The target is a bacterial DUF86 domain-containing protein, possibly just one domain of it: MADIPERDAALLLDMLLAARDALEFTDGLTKERFLSSRLHQNAIIRSLEVIGEAAGRVSTESTSTLPVIPWRAVTGMRHRLIHGYATVDLEMVWEVVNEEIAPLIDILEPLVPADDDTDE

The starting design is a 92-residue minibinder: MKELVREMRELFKKSEKARELFIRILKERGYSKVKVDVTGERVFVDLKTPEGRYYWLAVDPDADEGSLSFIKDAEKVLKRFIEEAKELEREV

Predicted complex (target, then binder):
Amino acid sequence: MADIPERDAALLLDMLLAARDALEFTDGLTKERFLSSRLHQNAIIRSLEVIGEAAGRVSTESTSTLPVIPWRAVTGMRHRLIHGYATVDLEMVWEVVNEEIAPLIDILEPLVPADDDTDE
Amino acid sequence: MKELVREMRELFKKSEKARELFIRILKERGYSKVKVDVTGERVFVDLKTPEGRYYWLAVDPDADEGSLSFIKDAEKVLKRFIEEAKELEREV
Repeated sequence: MADIPERDAALLLDMLLAARDALEFTDGLTKERFLSSRLHQNAIIRSLEVIGEAAGRVSTESTSTLPVIPWRAVTGMRHRLIHGYATVDLEMVWEVVNEEIAPLIDILEPLVPADDDTDE
Repeated sequence: MKELVREMRELFKKSEKARELFIRILKERGYSKVKVDVTGERVFVDLKTPEGRYYWLAVDPDADEGSLSFIKDAEKVLKRFIEEAKELEREV
């Protein structure tokens, strides 16, 4: 059973909220529309960058107890998007959002307190 | 592994044939969507593993030394790549 420090739990929540944003921004969106819309591209990519930034700040203590989360894939994604944006494959971005973000949300939700409950 | 990553990075920067060779080696091993991207001083390898996981890998011996460990048997793969890339260079 993982013992997650309060600071790391807050970072996991940041990841979850940004992942939900990314999915929200794809709601009702086709691949064709995504590839032609800089607004959606920027909004979705920024959300992915936030996920990776928060993931990179989670302590090794916590990441070592949560191997189900693909930590290096997520942090590498941020690095790629920030430093290689001009050459990034937008089709691959679309695939990642549609194939990997919902499973990530499913993993993160039980690890963080439910804000609307406020009970322990 | 730092030395292998450094040598691979230099080969990618100077040789399109080396980039194509690495892509071929990974495709033989079941990877897909493999791209080697050189943008200024940055080198990236984007790929999809045989298990279906996407990785965005920086080829940087100092910053992300462990990032290439997602490639199965990474050290063996890099050694093979470097050996074969050097053979291509001598054939020119």

All structures and outcomes here are computed predictions, not measurements.

The binder lays three strands against the target's helices and a connecting loop. Binder Phe44, Tyr54 and Trp56 cover a surface that includes target Met77, Arg80, His83, Met92 and Val96. Around them, binder Asp37 and Asp46 form salt bridges with target Arg80, while binder Lys33 and Lys35 pair with target Glu95 and Asp89. Each candidate is compared with the template, the best design so far, which at first is the starting design.

## Candidate 1: Y54H

With Y54H, would the binder be expected to hold the target more firmly? No, less firmly. Binder Tyr54, on the third strand, rests against target Met92, Val96 and Glu100 and hydrogen-bonds to Glu95 and Glu99. The histidine variant cannot be placed reliably, perhaps because a smaller ring cannot supply both the packing and the bonds.

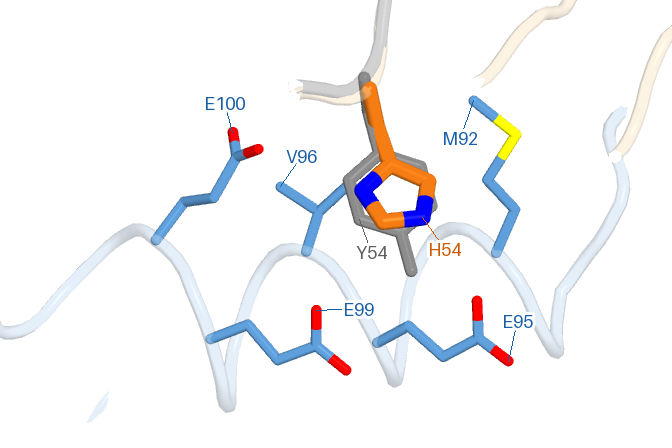
Y54H laid onto the template's pose, with the old side chain gray, the new one orange, and target Met92, Glu95, Val96, Glu99 and Glu100 blue. The close-ups each come from a single predicted structure, whose polar contacts are dashed; a bond that most other predictions lack is treated as absent in the text.

## Candidate 2: R42A

Is R42A a predicted gain, a loss or neutral for binding? Neutral, so the template stays. In a binder loop, Arg42 touches and hydrogen-bonds to target His83. Alanine makes no lasting contact, which suggests that this interaction is dispensable.

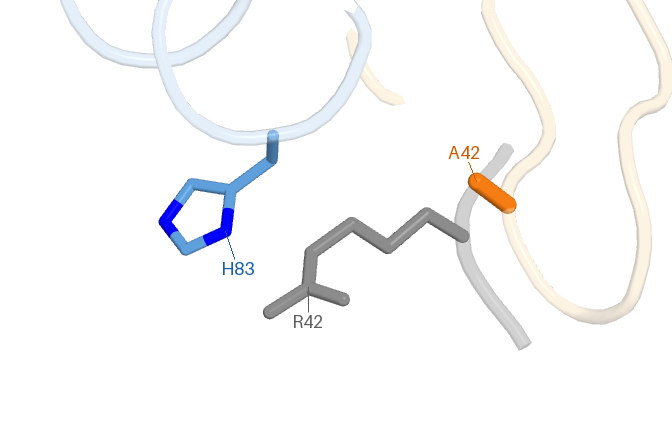
R42A beside target His83.

## Candidate 3: K33Q

Is the K33Q variant modelled as a stronger or weaker binder than the template? Weaker. Binder Lys33 reaches from a loop to form a salt bridge with target Glu95. With glutamine, no dependable binding arrangement emerges, so the positive charge probably matters.

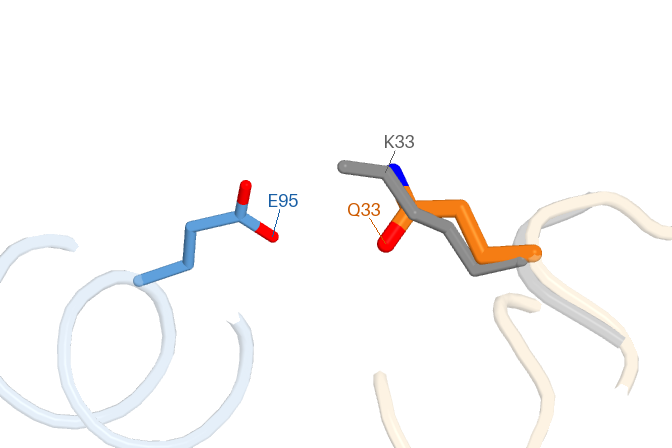
K33Q on the template's pose, near target Glu95.

## Candidate 4: K35S

Does K35S cost any predicted binding? No, binding holds about level, and the template is unchanged. Binder Lys35, on the first strand, pairs with target Asp89, whereas serine finds no consistent partner. This salt bridge appears to contribute little.

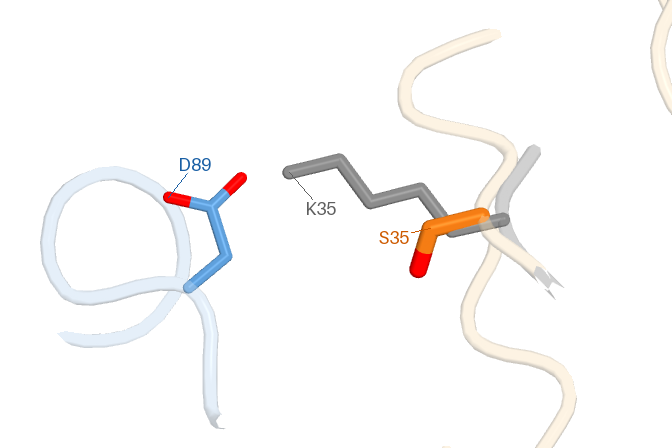
K35S beside target Asp89.

## Candidate 5: K48E

Would K48E be expected to compromise the binder's hold? Yes, it probably would. Binder Lys48, on the second strand, only grazes target Glu99, and the variant's placement is uncertain. So slight a contact hardly explains the loss, though a positive charge may suit this acidic part of the target.

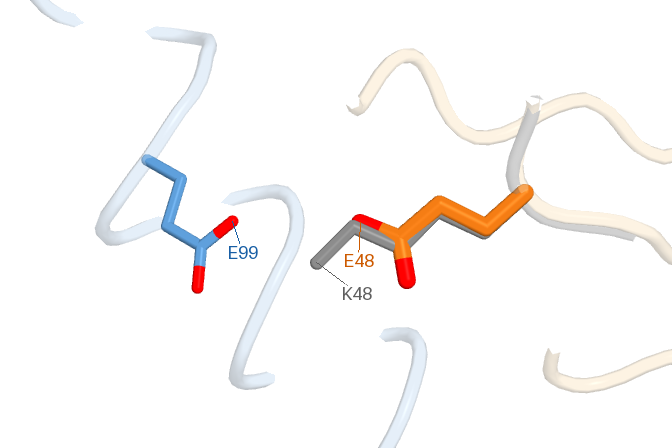
K48E on the template's pose, near target Glu99.

## Candidate 6: G66P

Would G66P give a firmer predicted grip? No, about as firm as before, and it is not kept. Gly66, in a binder loop, just brushes target Arg72. Proline settles against target Arg72 and Gly76, and binder Thr39 gains a hydrogen bond to target Thr87, yet the added contacts bring no evident benefit.

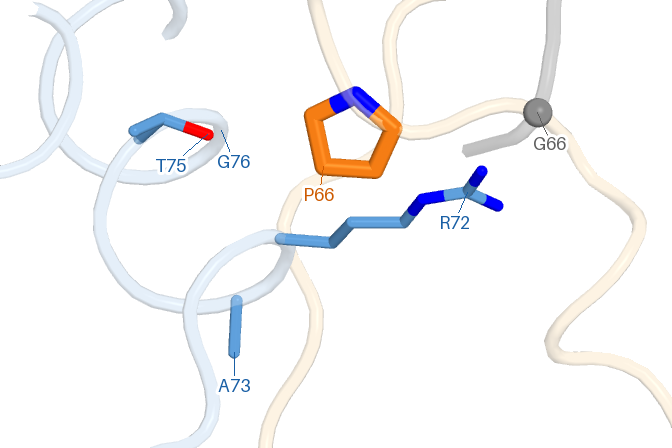
G66P, with the old binder laid onto the new pose, by target Arg72, Ala73, Thr75 and Gly76.

## Candidate 7: K35Y

Does K35Y count as a gain, a loss or neutral in computed binding? A loss. The bridge from binder Lys35 to target Asp89 goes, and the variant has no reliable fit. Serine gives up the same bridge harmlessly, so tyrosine's bulk is the likelier problem.

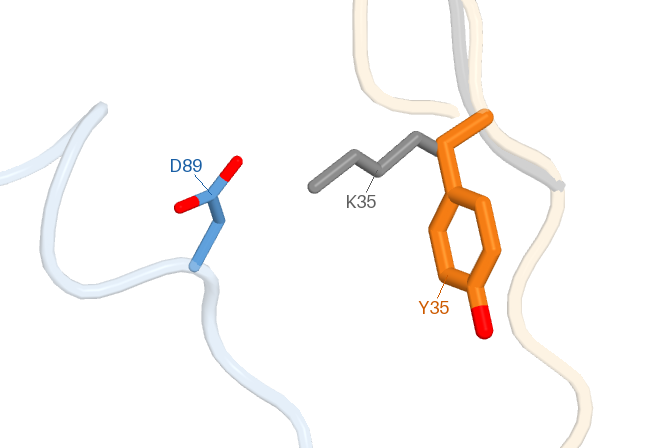
K35Y on the template's pose, near target Asp89.

## Candidate 8: D46E

Does D46E make a stronger or weaker predicted binder? Weaker. Binder Asp46, on the second strand, forms a salt bridge with target Arg80 and lies against Met92. Glutamate keeps the charge, but the complex becomes uncertain. Its extra methylene may push the carboxylate out of position.

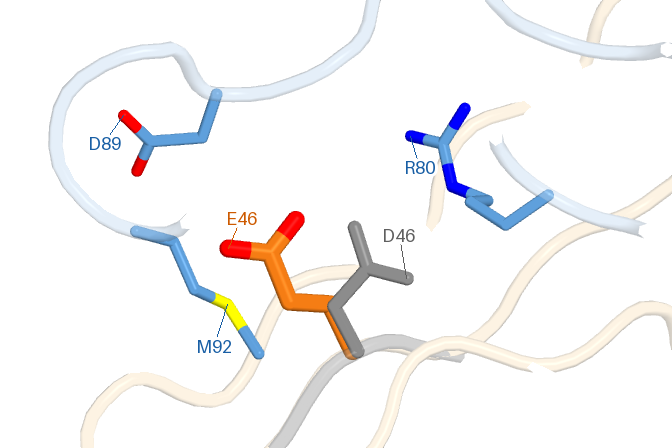
D46E on the template's pose, with target Arg80, Asp89 and Met92.

## Candidate 9: F44Y

Is there a price in modelled binding for F44Y? No, but no gain either, so the template stands. Binder Phe44, on the second strand, lies against target His79, Arg80 and His83. Tyrosine adds a hydrogen bond to His79 but loses the His83 contact, and the two changes may cancel.

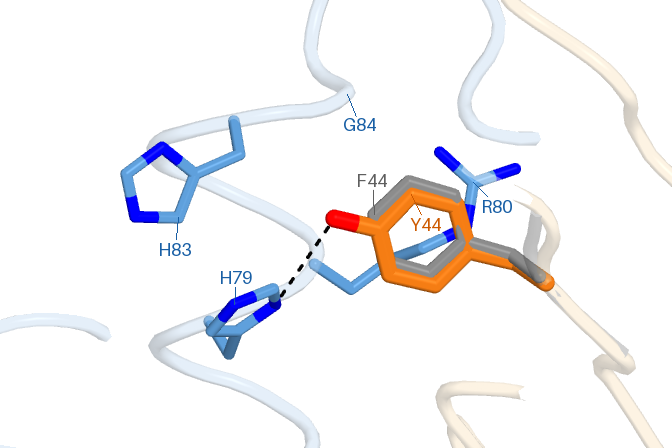
F44Y among target His79, Arg80, His83 and Gly84.

## Candidate 10: K48A

Is K48A predicted to loosen the hold on the target? Yes. Alanine cannot match binder Lys48's reach toward target Glu99, and the variant cannot be positioned with confidence. Since both alanine and glutamate fare worse, the lysine itself seems useful, perhaps through longer-range attraction.

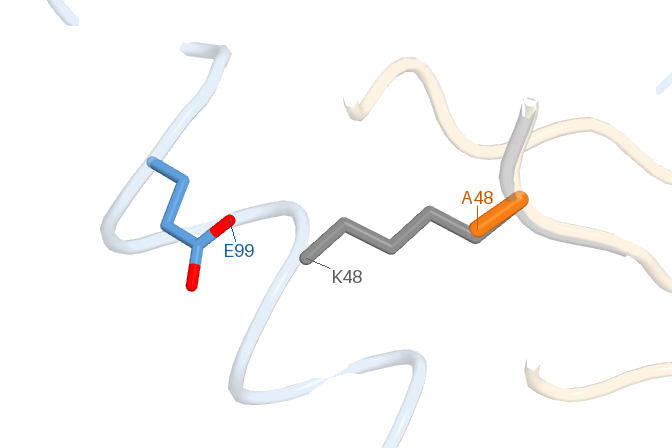
K48A on the template's pose, near target Glu99.

## Candidate 11: W56T

With W56T, would the modelled binder cling more firmly? No, less firmly. Binder Trp56, on the third strand, nestles among target Met77, Arg80, Val88, Met92, Val93 and Val96. Threonine yields no trustworthy complex, probably because a small, polar side chain leaves this largely hydrophobic patch unfilled.

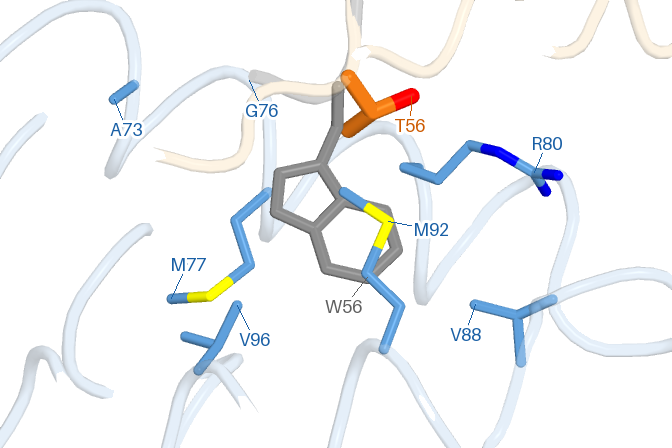
W56T on the template's pose, with target residues including Met77, Arg80, Val88, Met92 and Val96.

## Candidate 12: Y54K

For predicted binding, is Y54K a gain, a loss or neutral? A loss, with no clear bound position. Lysine could in principle pair with the target's nearby glutamates, but it lacks the ring that binder Tyr54 sets against target Met92 and Val96. Together with Y54H, this suggests that the site prefers tyrosine's combination of ring and hydroxyl.

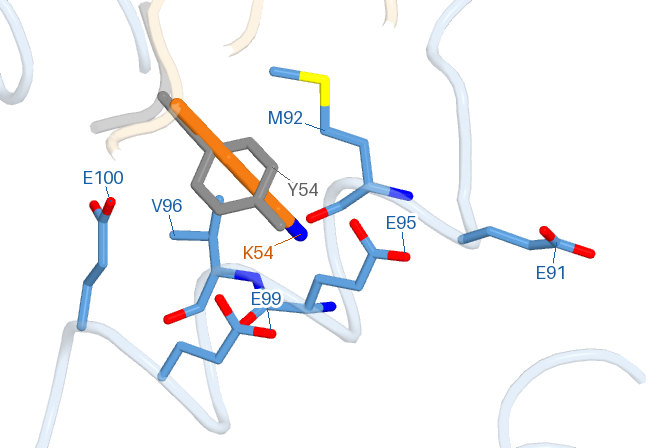
Y54K on the template's pose, with target Glu91, Met92, Glu95, Val96, Glu99 and Glu100.

## Candidate 13: F44R

Is the F44R variant expected to bind more strongly or more weakly? More weakly, and its placement is doubtful. The substitution removes the binder's ring from target His79, Arg80 and His83 and brings a positive charge near Arg80. Lost packing and repulsion may both contribute.

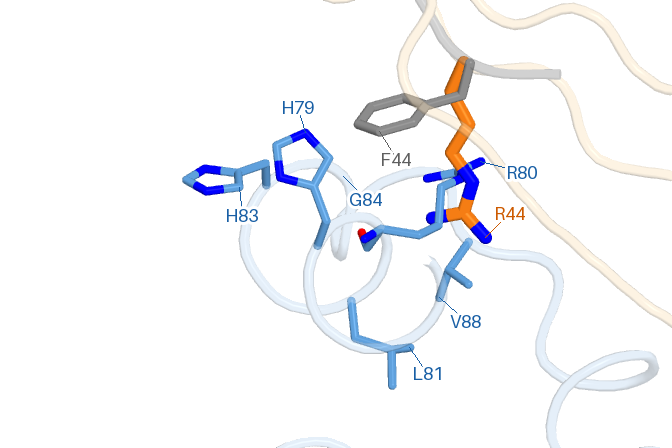
F44R on the template's pose, with target residues including His79, Arg80, His83 and Gly84.

## Candidate 14: F44W

Does F44W sacrifice any computed binding? No, it gains binding and becomes the template. Binder Trp44 keeps phenylalanine's contacts with target His79, Arg80 and His83 and extends to Gly84. Elsewhere, binder Thr39 gains a hydrogen bond to target Thr87, while binder Lys35 and Tyr54 add packing against target Asp89 and Glu99, respectively. The broader ring plausibly covers this surface better.

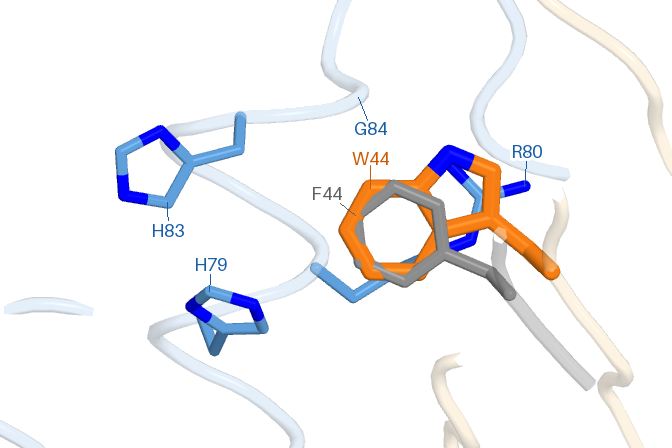
F44W among target His79, Arg80, His83 and Gly84.

## Candidate 15: R53K

Would R53K undermine the predicted hold? Probably not: it stays about the same, and the F44W template remains. There, binder Arg53 on the third strand touches target Pro70 and forms a salt bridge with Glu100. Lysine only skims both, but a new backbone hydrogen bond between binder Asp64 and target Arg72 may compensate.

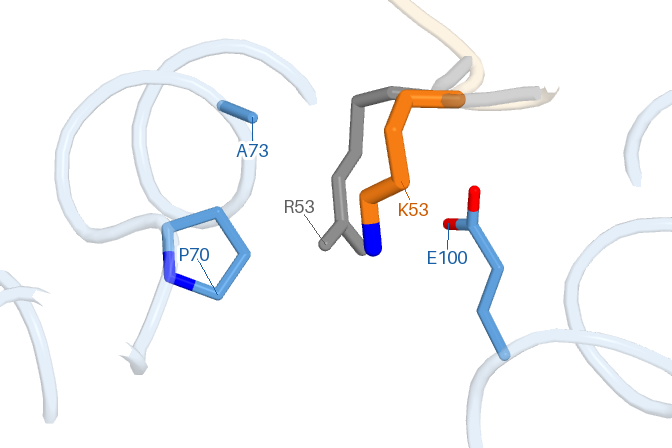
R53K beside target Pro70, Ala73 and Glu100.

## Candidate 16: W56F

Would adding W56F make the computed grip firmer? Yes, and the template becomes F44W/W56F. Binder Phe56 retains tryptophan's contacts with target Met77, Arg80, Val88, Met92 and Val96, losing Val93. Binder Arg53 picks up target Ala73, while some contact with target Thr87 is lost. These changes do not clearly explain the gain. Phenylalanine may fit more comfortably while keeping the hydrophobic bulk that threonine lacks.

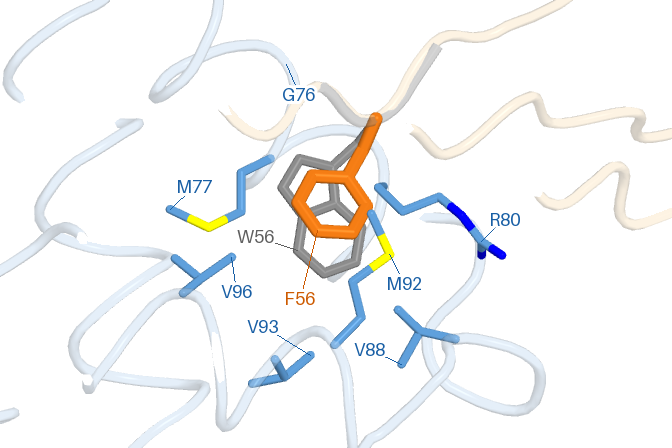
W56F among target Gly76, Met77, Arg80, Val88, Met92, Val93 and Val96.

## Candidate 17: F70E

Is F70E a gain, a loss or neutral in modelled binding? A large gain, and it is carried forward. Phe70, in a binder loop, leans on target Arg72. Glutamate preserves that contact and adds a salt bridge, so matching the arginine's charge is the likely benefit. Binder Arg42 also picks up a hydrogen bond to target His83, while binder Thr39 loses its packing against target Thr87.

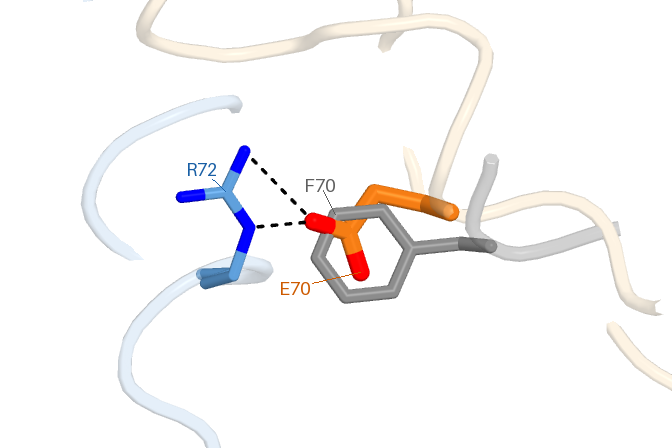
F70E beside target Arg72.

## What the target wants

The best design overall is F44W/W56F/F70E, predicted to bind far better than the start: MKELVREMRELFKKSEKARELFIRILKERGYSKVKVDVTGERVWVDLKTPEGRYYFLAVDPDADEGSLSEIKDAEKVLKRFIEEAKELEREV

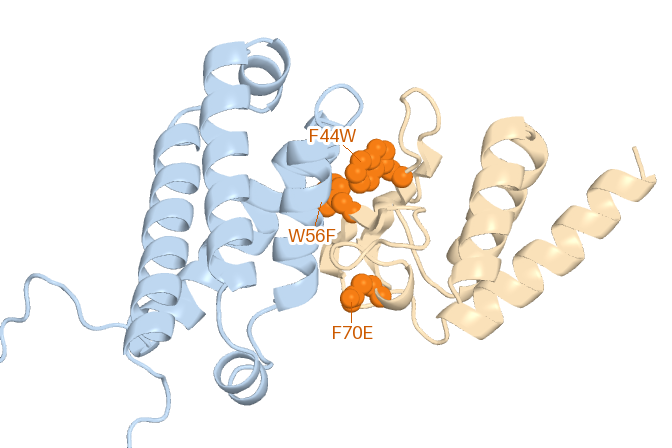
The whole final complex, with the target pale blue, the binder pale orange and the F44W/W56F/F70E side chains as orange spheres.

The predictions favor an aromatic centre on the binder's strands: tryptophan at 44 against target His79, Arg80, His83 and Gly84, tyrosine at 54 between target Met92, Val96 and the neighbouring glutamates, and phenylalanine at 56 on the patch of methionines and valines.

Around that centre they favor complementary charges, notably binder Glu70 opposite target Arg72. They also favor keeping the short Asp46 against target Arg80, and binder Lys33 and Lys48, which in the final complex form salt bridges with target Glu95 and Glu99. The binder has more freedom at 35, 42, 53 and 66, where serine, alanine, lysine and proline, respectively, leave predicted binding about level.

The predictions argue against removing the positive charge at binder position 33 or 48, lengthening the acid at 46, putting a bulky tyrosine at 35, replacing Tyr54 with histidine or lysine, and trading a central ring for arginine at 44 or threonine at 56.